The target is a bacterial virulence factor domain-containing protein.

Target sequence: MSEYQIMRWREIPSMVIARKGETTIKVMLESRFQEAIDEAAMRLGAIDADAYTSGWNRDPWVEADDSPDVLASRITQELEEDLSVEKLEALLNNIGEK

Starting nanobody, numbered sequentially along the chain: QVQLVESGGGLVQAGGSLRLSCAASGSVSFIFYYGWYRQAPGKQRELVAAILIAGKPVYADSVKGRFTISRDNAKNTVYLQMNSLKPGDTAVYYCNLFGVDDDGIEDYWGQGTQVTVSS

Modelled complex:
Amino acid sequence: MSEYQIMRWREIPSMVIARKGETTIKVMLESRFQEAIDEAAMRLGAIDADAYTSGWNRDPWVEADDSPDVLASRITQELEEDLSVEKLEALLNNIGEK
Amino acid sequence: QVQLVESGGGLVQAGGSLRLSCAASGSVSFIFYYGWYRQAPGKQRELVAAILIAGKPVYADSVKGRFTISRDNAKNTVYLQMNSLKPGDTAVYYCNLFGVDDDGIEDYWGQGTQVTVSS
Repeated sequence: MSEYQIMRWREIPSMVIARKGETTIKVMLESRFQEAIDEAAMRLGAIDADAYTSGWNRDPWVEADDSPDVLASRITQELEEDLSVEKLEALLNNIGEK
Repeated sequence: QVQLVESGGGLVQAGGSLRLSCAASGSVSFIFYYGWYRQAPGKQRELVAAILIAGKPVYADSVKGRFTISRDNAKNTVYLQMNSLKPGDTAVYYCNLFGVDDDGIEDYWGQGTQVTVSS
């Protein structure tokens, strides 16, 4: 079985990691996701090392049948489709309200 | 194991310039954060400048307009160009790196390089 996890800054995804045995594939989402992370960190004032690193987290590993290559690509595509430009902007607008 | 190697510090007269470099060696991939920090004697370490994951630079108010942070992702290297230096910039300067290595998400610090600005 392969498995994957999503790396995020707060709620914003940035990278999918997929693995099977000794094989690991890491795929960055489109640049707009990293741009959103920078914007979120600036809005929250979370720009020093302690605050910034505290925002990074990894979702639990999820098992899947695909090879790591296929799995990383599929999950990345799903995240990019689910988080349209408009949805990502809405997420940014709400990040300071917690 | 990742190691950070700082260089470019030294003694300079007020008004002068220095360029600091910090190169990461070892197996690090996908660096999410480069930072420069400084600590003067008797004071707490403070942020000087950072580059966030998409390349957005941020600066402490005390150095805005005088210092420029930049990176070279191909070399896993961050730079700090320090212009119009003042005696108050005297400190040990540390680089900081946050990224993904073989063990997951990791935070790395350099040993520091001395910058001394004479009046």

Every structure and outcome here reflects a computed view of the interface, not a laboratory measurement.

## Design 1: positions 58 and 96

The binder is altered by V58→M in CDR2, where valine rests against target M42 and I47, and N96→I in CDR3, where asparagine grazes target A49. Its predicted grip loosens, so the starting design is kept.

Both new side chains meet the same partners as before, while binder F32 loses its backbone hydrogen bond to target Y52. The longer methionine may shift the fit, but the contacts give no clear cause.

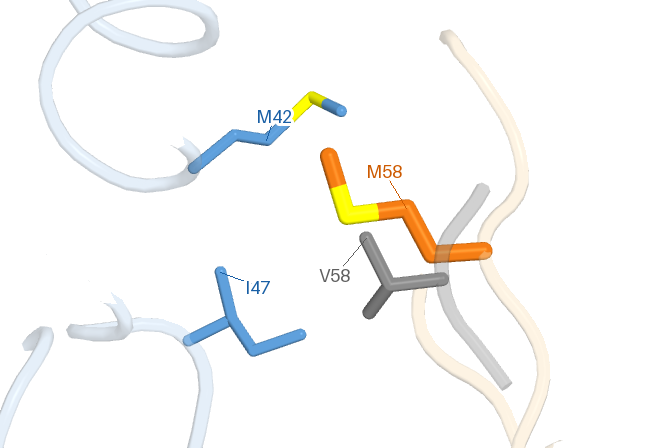
V58→M beside target M42 and I47, with the old side chain gray, the new one orange and target residues blue. The close-ups each come from a single predicted structure, whose polar contacts are dashed; the discussion ignores those that don't recur across predictions.

## Design 2: positions 102 and 104

In CDR3, D102 has no steady partner and G104 only brushes target R58. If you make D102→G and G104→D, predicted binding goes up, and both mutations carry forward.

G102 makes a backbone hydrogen bond to target K26, and its neighbor D103 gains one to target R58. D104 still hardly reaches that arginine. Glycine's flexibility may let the loop settle along the target's strands.

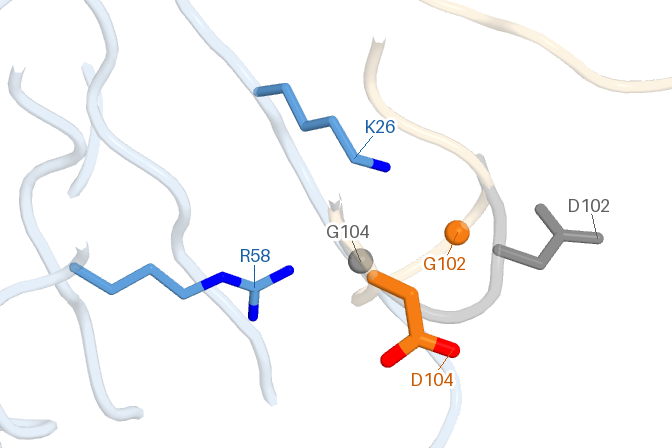
D102→G and G104→D with target K26 and R58.

## Design 3: positions 30, 33 and 103

Next come F30→Q, Y33→F and D103→W. In CDR1, F30 lies against target M15, K26 and M28, and Y33 hydrogen-bonds to the backbone of target I47 and A49. D103 has its backbone bond to target R58. The predicted verdict is a severely impaired binder.

Lacking a hydroxyl, F33 loses both hydrogen bonds, and Q30 loses target K26 while placing a polar group against the methionines. These costs probably outweigh W103's new packing on target R19, T24 and W61.

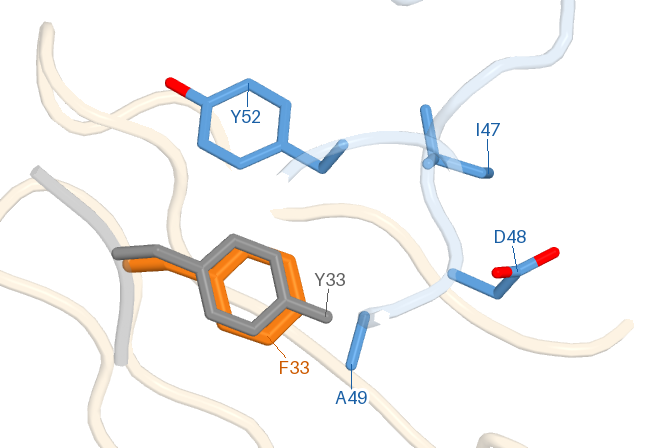
Y33→F near target I47, A49 and Y52.

## Design 4: positions 33, 53 and 102

This design combines Y33→R, I53→L and G102→Y. Besides its hydrogen bonds, Y33 touches target A49 and Y52. I53 in CDR2 nestles among target Q34, I37 and W56, and G102 bonds to target K26. The modelled interaction is essentially unaffected, and design 2 remains the best so far.

R33 keeps the bond to target I47, and Y102 the one to target K26, so that bond does not require glycine. L53 packs much like isoleucine, though its backbone bond to target Y52 disappears.

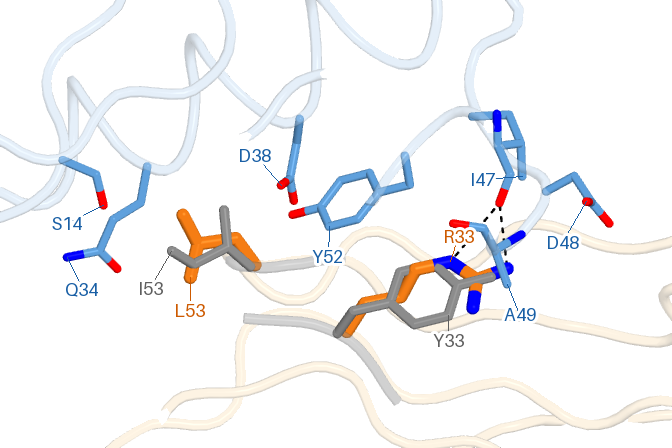
I53→L and Y33→R with target Q34, D38, I47 and Y52.

## Design 5: positions 33, 98 and 104

Y33→D replaces the tyrosine bonded to the target's backbone, F98→N removes a CDR3 ring lying on target T53 and W56, and D104→S changes a residue just within reach of target R58. Engineered into the best design so far, they loosen predicted binding.

D33 retains only its contact with target Y52. N98 hydrogen-bonds to target T53 but leaves W56, while S104 changes little. The short polar side chains at 33 and 98 seem unable to cover the same surface.

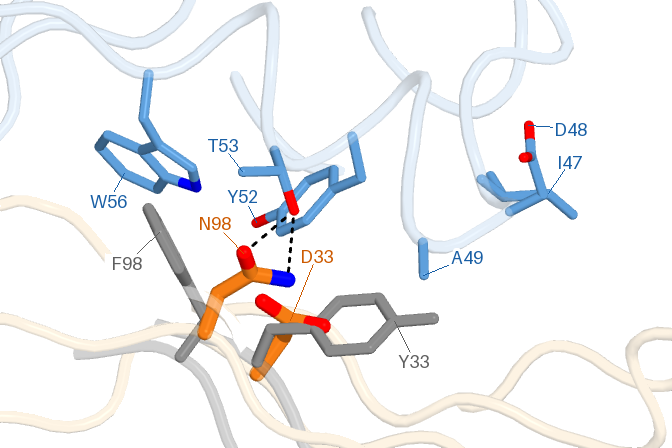
Y33→D and F98→N with target I47, A49, Y52, T53 and W56.

## Design 6: positions 52 and 53

L52→K and I53→Y change adjacent CDR2 residues. Leucine sits against target D38, M42 and Y52, and isoleucine against target Q34, I37 and W56. The pair appears highly detrimental to predicted binding.

K52 trades target M42 for A41. Y53 loses target I37 and W56, along with its backbone bond to target Y52, and CDR1 contacts rearrange too. The ring is probably too large for this site, and burying a lysine may add to the cost.

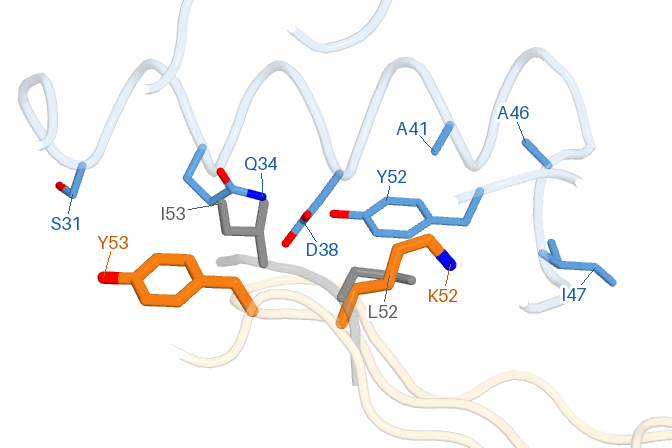
L52→K and I53→Y with target Q34, D38, A41 and Y52.

## Design 7: positions 58 and 103

The binder now receives V58→R, at the valine touching target M42 and I47, and D103→L, at the residue whose backbone bonds to target R58. Its grip is predicted to weaken.

Both positions keep those contacts, but binder I53 loses its backbone bond to target Y52. As in design 1, a long side chain at 58 may nudge CDR2, although neither design isolates that effect.

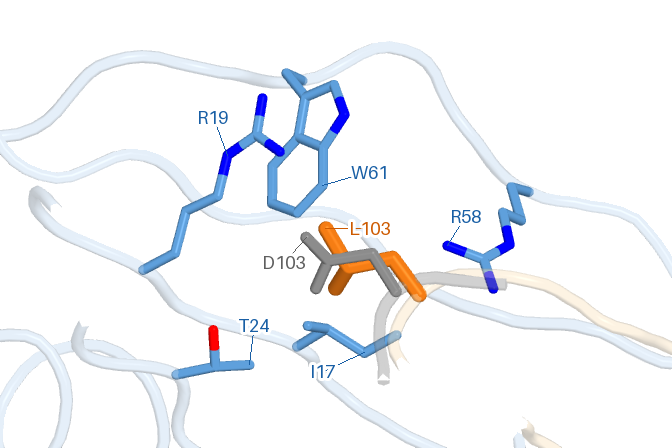
D103→L among target I17, R19, R58 and W61.

## Design 8: positions 52, 56 and 98

Binder L52 and K56 both lean on target D38 and M42, while F98 covers target T53 and W56. If you make L52→Y, K56→L and F98→T, computed binding goes down.

The new tyrosine hydrogen-bonds to the backbone of target A46 but gives up M42, and L56 keeps lysine's contacts. T98, like asparagine before it, bonds to target T53 and loses W56. The added hydrogen bonds apparently do not repay the lost nonpolar packing.

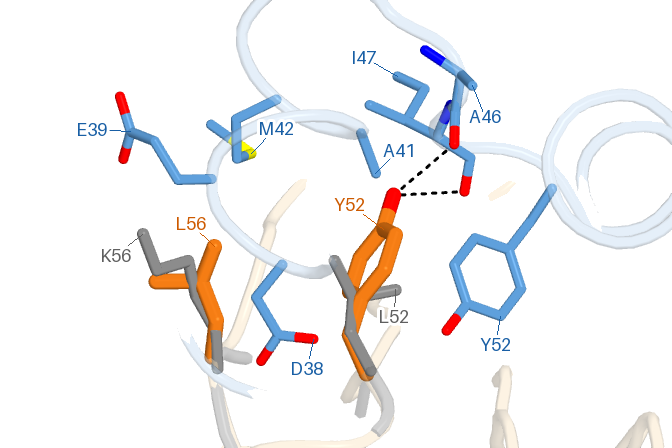
L52→Y and K56→L with target D38, M42, A46 and Y52.

## Design 9: positions 29, 53 and 98

Here the mutations are S29→E, I53→V and F98→L. S29 in CDR1 scarcely meets target K26, I53 contacts target Q34, I37 and W56, and F98 rests on target T53 and W56. The computed verdict is an improved binder, which becomes the best design so far.

E29 forms a salt bridge with target K26. V53 preserves isoleucine's contacts, and L98 holds target T53 and W56 while adding Y52. The charge pair plausibly helps, but any of these mutations could contribute.

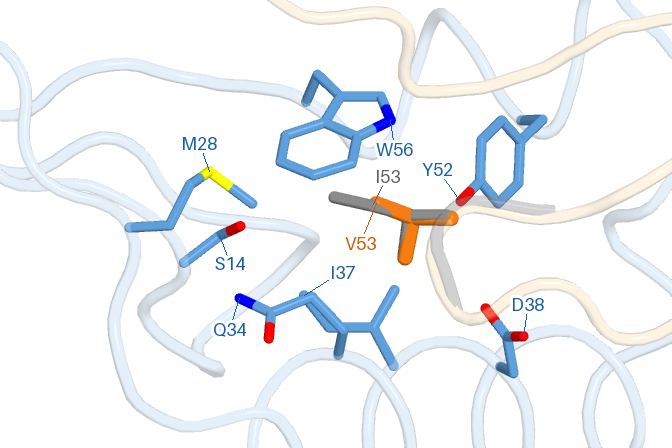
I53→V among target Q34, I37, D38, Y52 and W56.

## Design 10: positions 32, 52 and 104

This design makes F32→K, L52→F and D104→L. F32 occupies a hydrophobic patch formed by target M7, M15, M28 and W56. L52 touches target D38, M42 and Y52, and D104 skims target R58. The predicted interaction suffers.

K32 hydrogen-bonds to target S14 and Q34 but abandons the methionines. F52 reaches more of the target and L104 settles against target R58, so the vacated patch is a likely cause. The ring at 52 may also crowd binder V53, which loses target I37.

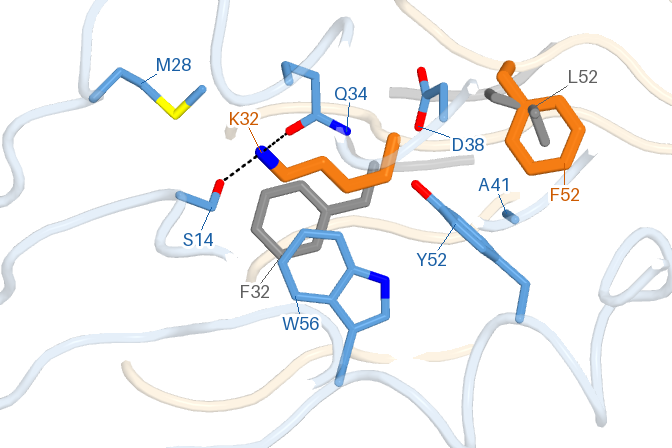
L52→F and F32→K with target S14, M28, Q34, D38 and W56.

## Design 11: positions 52, 96 and 103

L52→I reshapes the side chain on target D38, M42 and Y52. N96→Q lengthens one near target A49, and D103→E extends one that now forms a salt bridge with target R19. Built into the best design so far, they greatly loosen modelled binding.

Q96 packs against target A49, and E103 keeps the salt bridge. However, I52 loses target M42, and binder V53 loses target W56 and its bond to target Y52. Branching close to the backbone at 52 may unseat its neighbor.

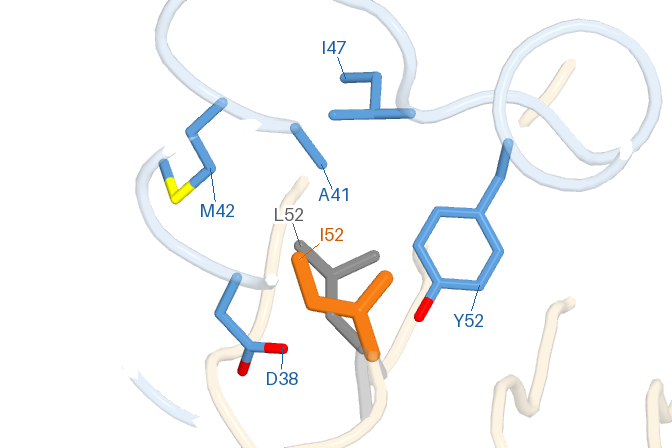
L52→I beside target D38, M42 and Y52.

## Design 12: positions 33, 54 and 103

Consider Y33→R, A54→G and D103→I. Y33 bonds to the backbone of target I47 and A49, A54 touches the target helix at Q34, E35 and D38, and D103 pairs with target R19. The combination appears beneficial to predicted binding and carries forward.

R33 keeps the bond to target I47, and binder framework residue Y37 gains one to target D48. G54 retains only its backbone bond to target D38. I103 exchanges the salt bridge for packing on target I17. Since design 4 includes R33 without a gain, the benefit may come from this nonpolar contact or a more flexible CDR2.

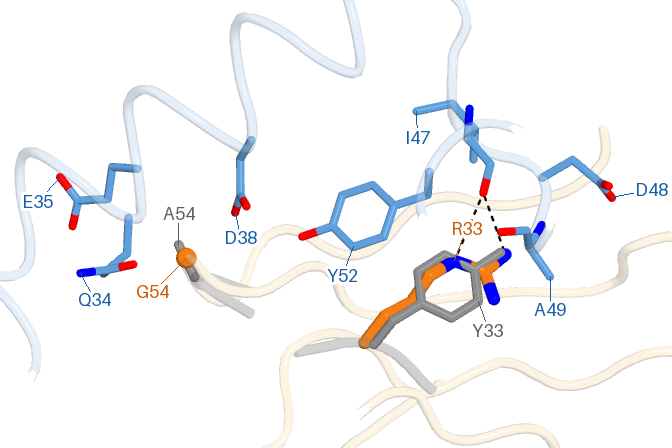
Y33→R and A54→G with target Q34, E35, D38, I47 and D48.

## Design 13: positions 30, 32 and 53

The binder is changed by F30→D, F32→R and V53→H. The two rings cover the target's methionine patch, and valine fits against target Q34, I37 and W56. The expected grip slackens sharply.

D30 barely reaches target M28, R32 leaves the methionines and bonds to target Q34, and H53 touches only that glutamine. Backbone bonds from binder positions 53, 55 and 56 to target D38 vanish. Charge on a nonpolar surface and a ring in a snug site probably both hurt.

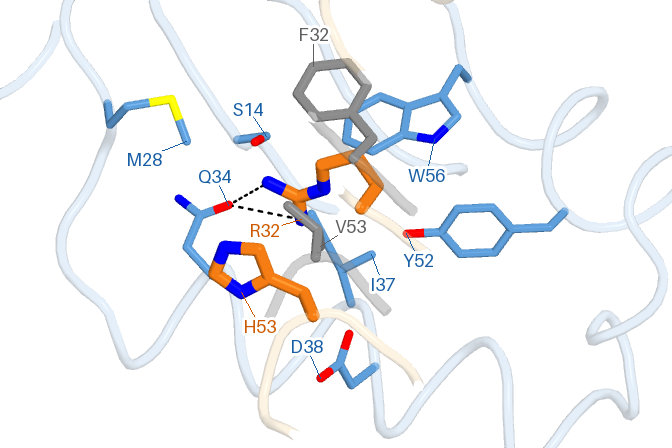
F32→R and V53→H with target M28, Q34, I37, D38 and W56.

## Design 14: positions 30, 56 and 103

Binder F30 contacts target M15, K26 and M28, binder K56 lies along target D38 and M42, and I103 touches target I17. If you make F30→Y, K56→R and I103→V, predicted binding stays about level, so design 12 is retained.

These conservative mutations preserve the old contacts, which likely explains the tie. R56 adds a salt bridge to target E39 and V103 reaches target W61, without evident net benefit.

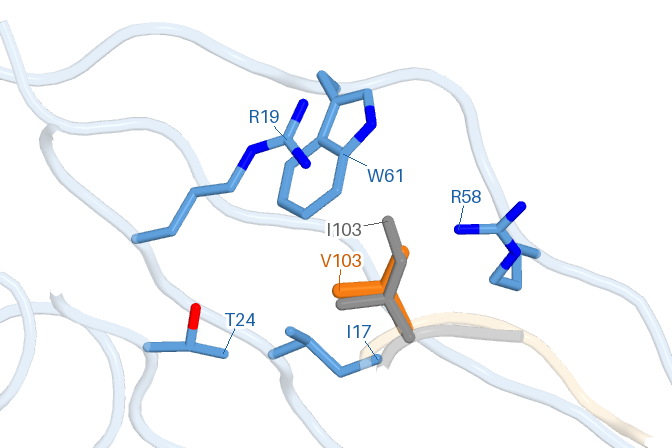
I103→V among target I17, R58 and W61.

## Design 15: positions 33 and 100

R33→Y restores tyrosine where arginine bonds to the backbone of target I47, and V100→L enlarges a CDR3 residue resting on target M7. The modelled verdict is a roughly equivalent binder, and neither mutation is kept.

Y33 makes the same bond and L100 adds target M15, while binder Y37 loses target D48 and binder L98 loses target W56. Gains and losses seem to cancel.

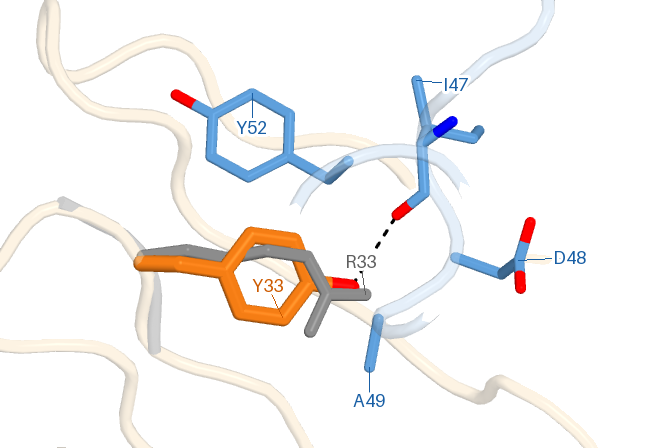
R33→Y beside target I47, D48, A49 and Y52.

## Design 16: positions 33, 53 and 56

R33→Y and V53→I, both reversions, are joined by K56→R. R33 engages target I47, A49 and Y52, V53 meets target Q34, I37 and W56, and K56 contacts target D38 and M42. The predicted interaction is largely unchanged, and the best design so far stands.

Y33 keeps arginine's partners, I53 matches valine's contacts, and R56 again pairs with target E39. This suggests that R33 and V53 are not the main sources of the earlier gains.

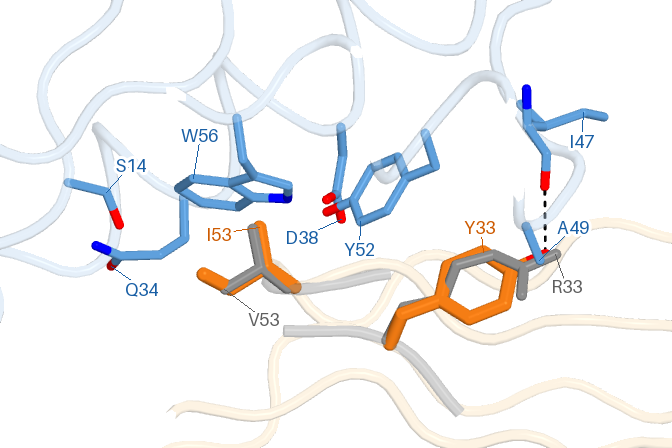
V53→I and R33→Y with target Q34, D38, I47, Y52 and W56.

## What the predictions favor

Design 12 is the best overall, with a confidently modelled interface and far better predicted binding than the start. It carries S29→E, Y33→R, I53→V, A54→G, F98→L, D102→G, D103→I and G104→D.

Final sequence: QVQLVESGGGLVQAGGSLRLSCAASGSVEFIFRYGWYRQAPGKQRELVAAILVGGKPVYADSVKGRFTISRDNAKNTVYLQMNSLKPGDTAVYYCNLLGVDGIDIEDYWGQGTQVTVSS

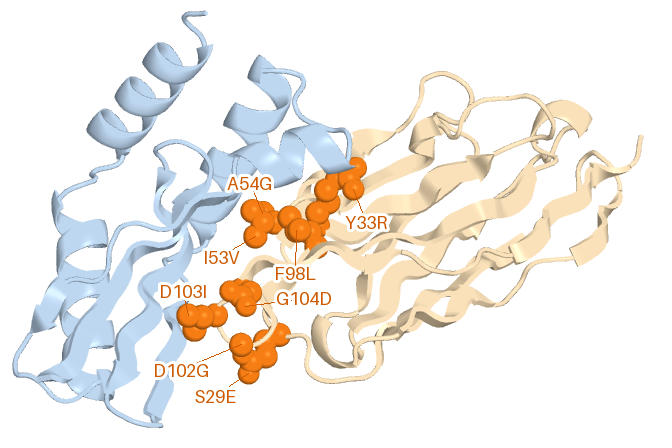
The final complex, with the target pale blue, the binder pale orange and side chains that differ from the start as orange spheres.

Because the mutations come in groups, preferences at single positions are inferences. The predictions favor a hydrophobic center: aromatic rings at binder 30 and 32 over the target's methionines, and leucine or phenylalanine at 98 against target T53 and W56. In CDR2 they favor leucine at 52, an aliphatic residue at 53 and compact valine at 58, with the backbone of 53 to 56 bonding to target D38.

Around that center, they favor glutamate at binder 29 facing target K26, and tyrosine or arginine at 33 to reach the backbone of target I47. CDR3 does best with backbone bonds to target K26 and R58, isoleucine or valine at 103 against target I17, and aspartate at 104, which pairs with target R58 in the final model.

The predictions argue against charged or small polar residues at binder 30, 32 and 98, rings at 53, long side chains at 58, and every replacement tried for L52. A new hydrogen bond does not appear to make up for lost packing at the center.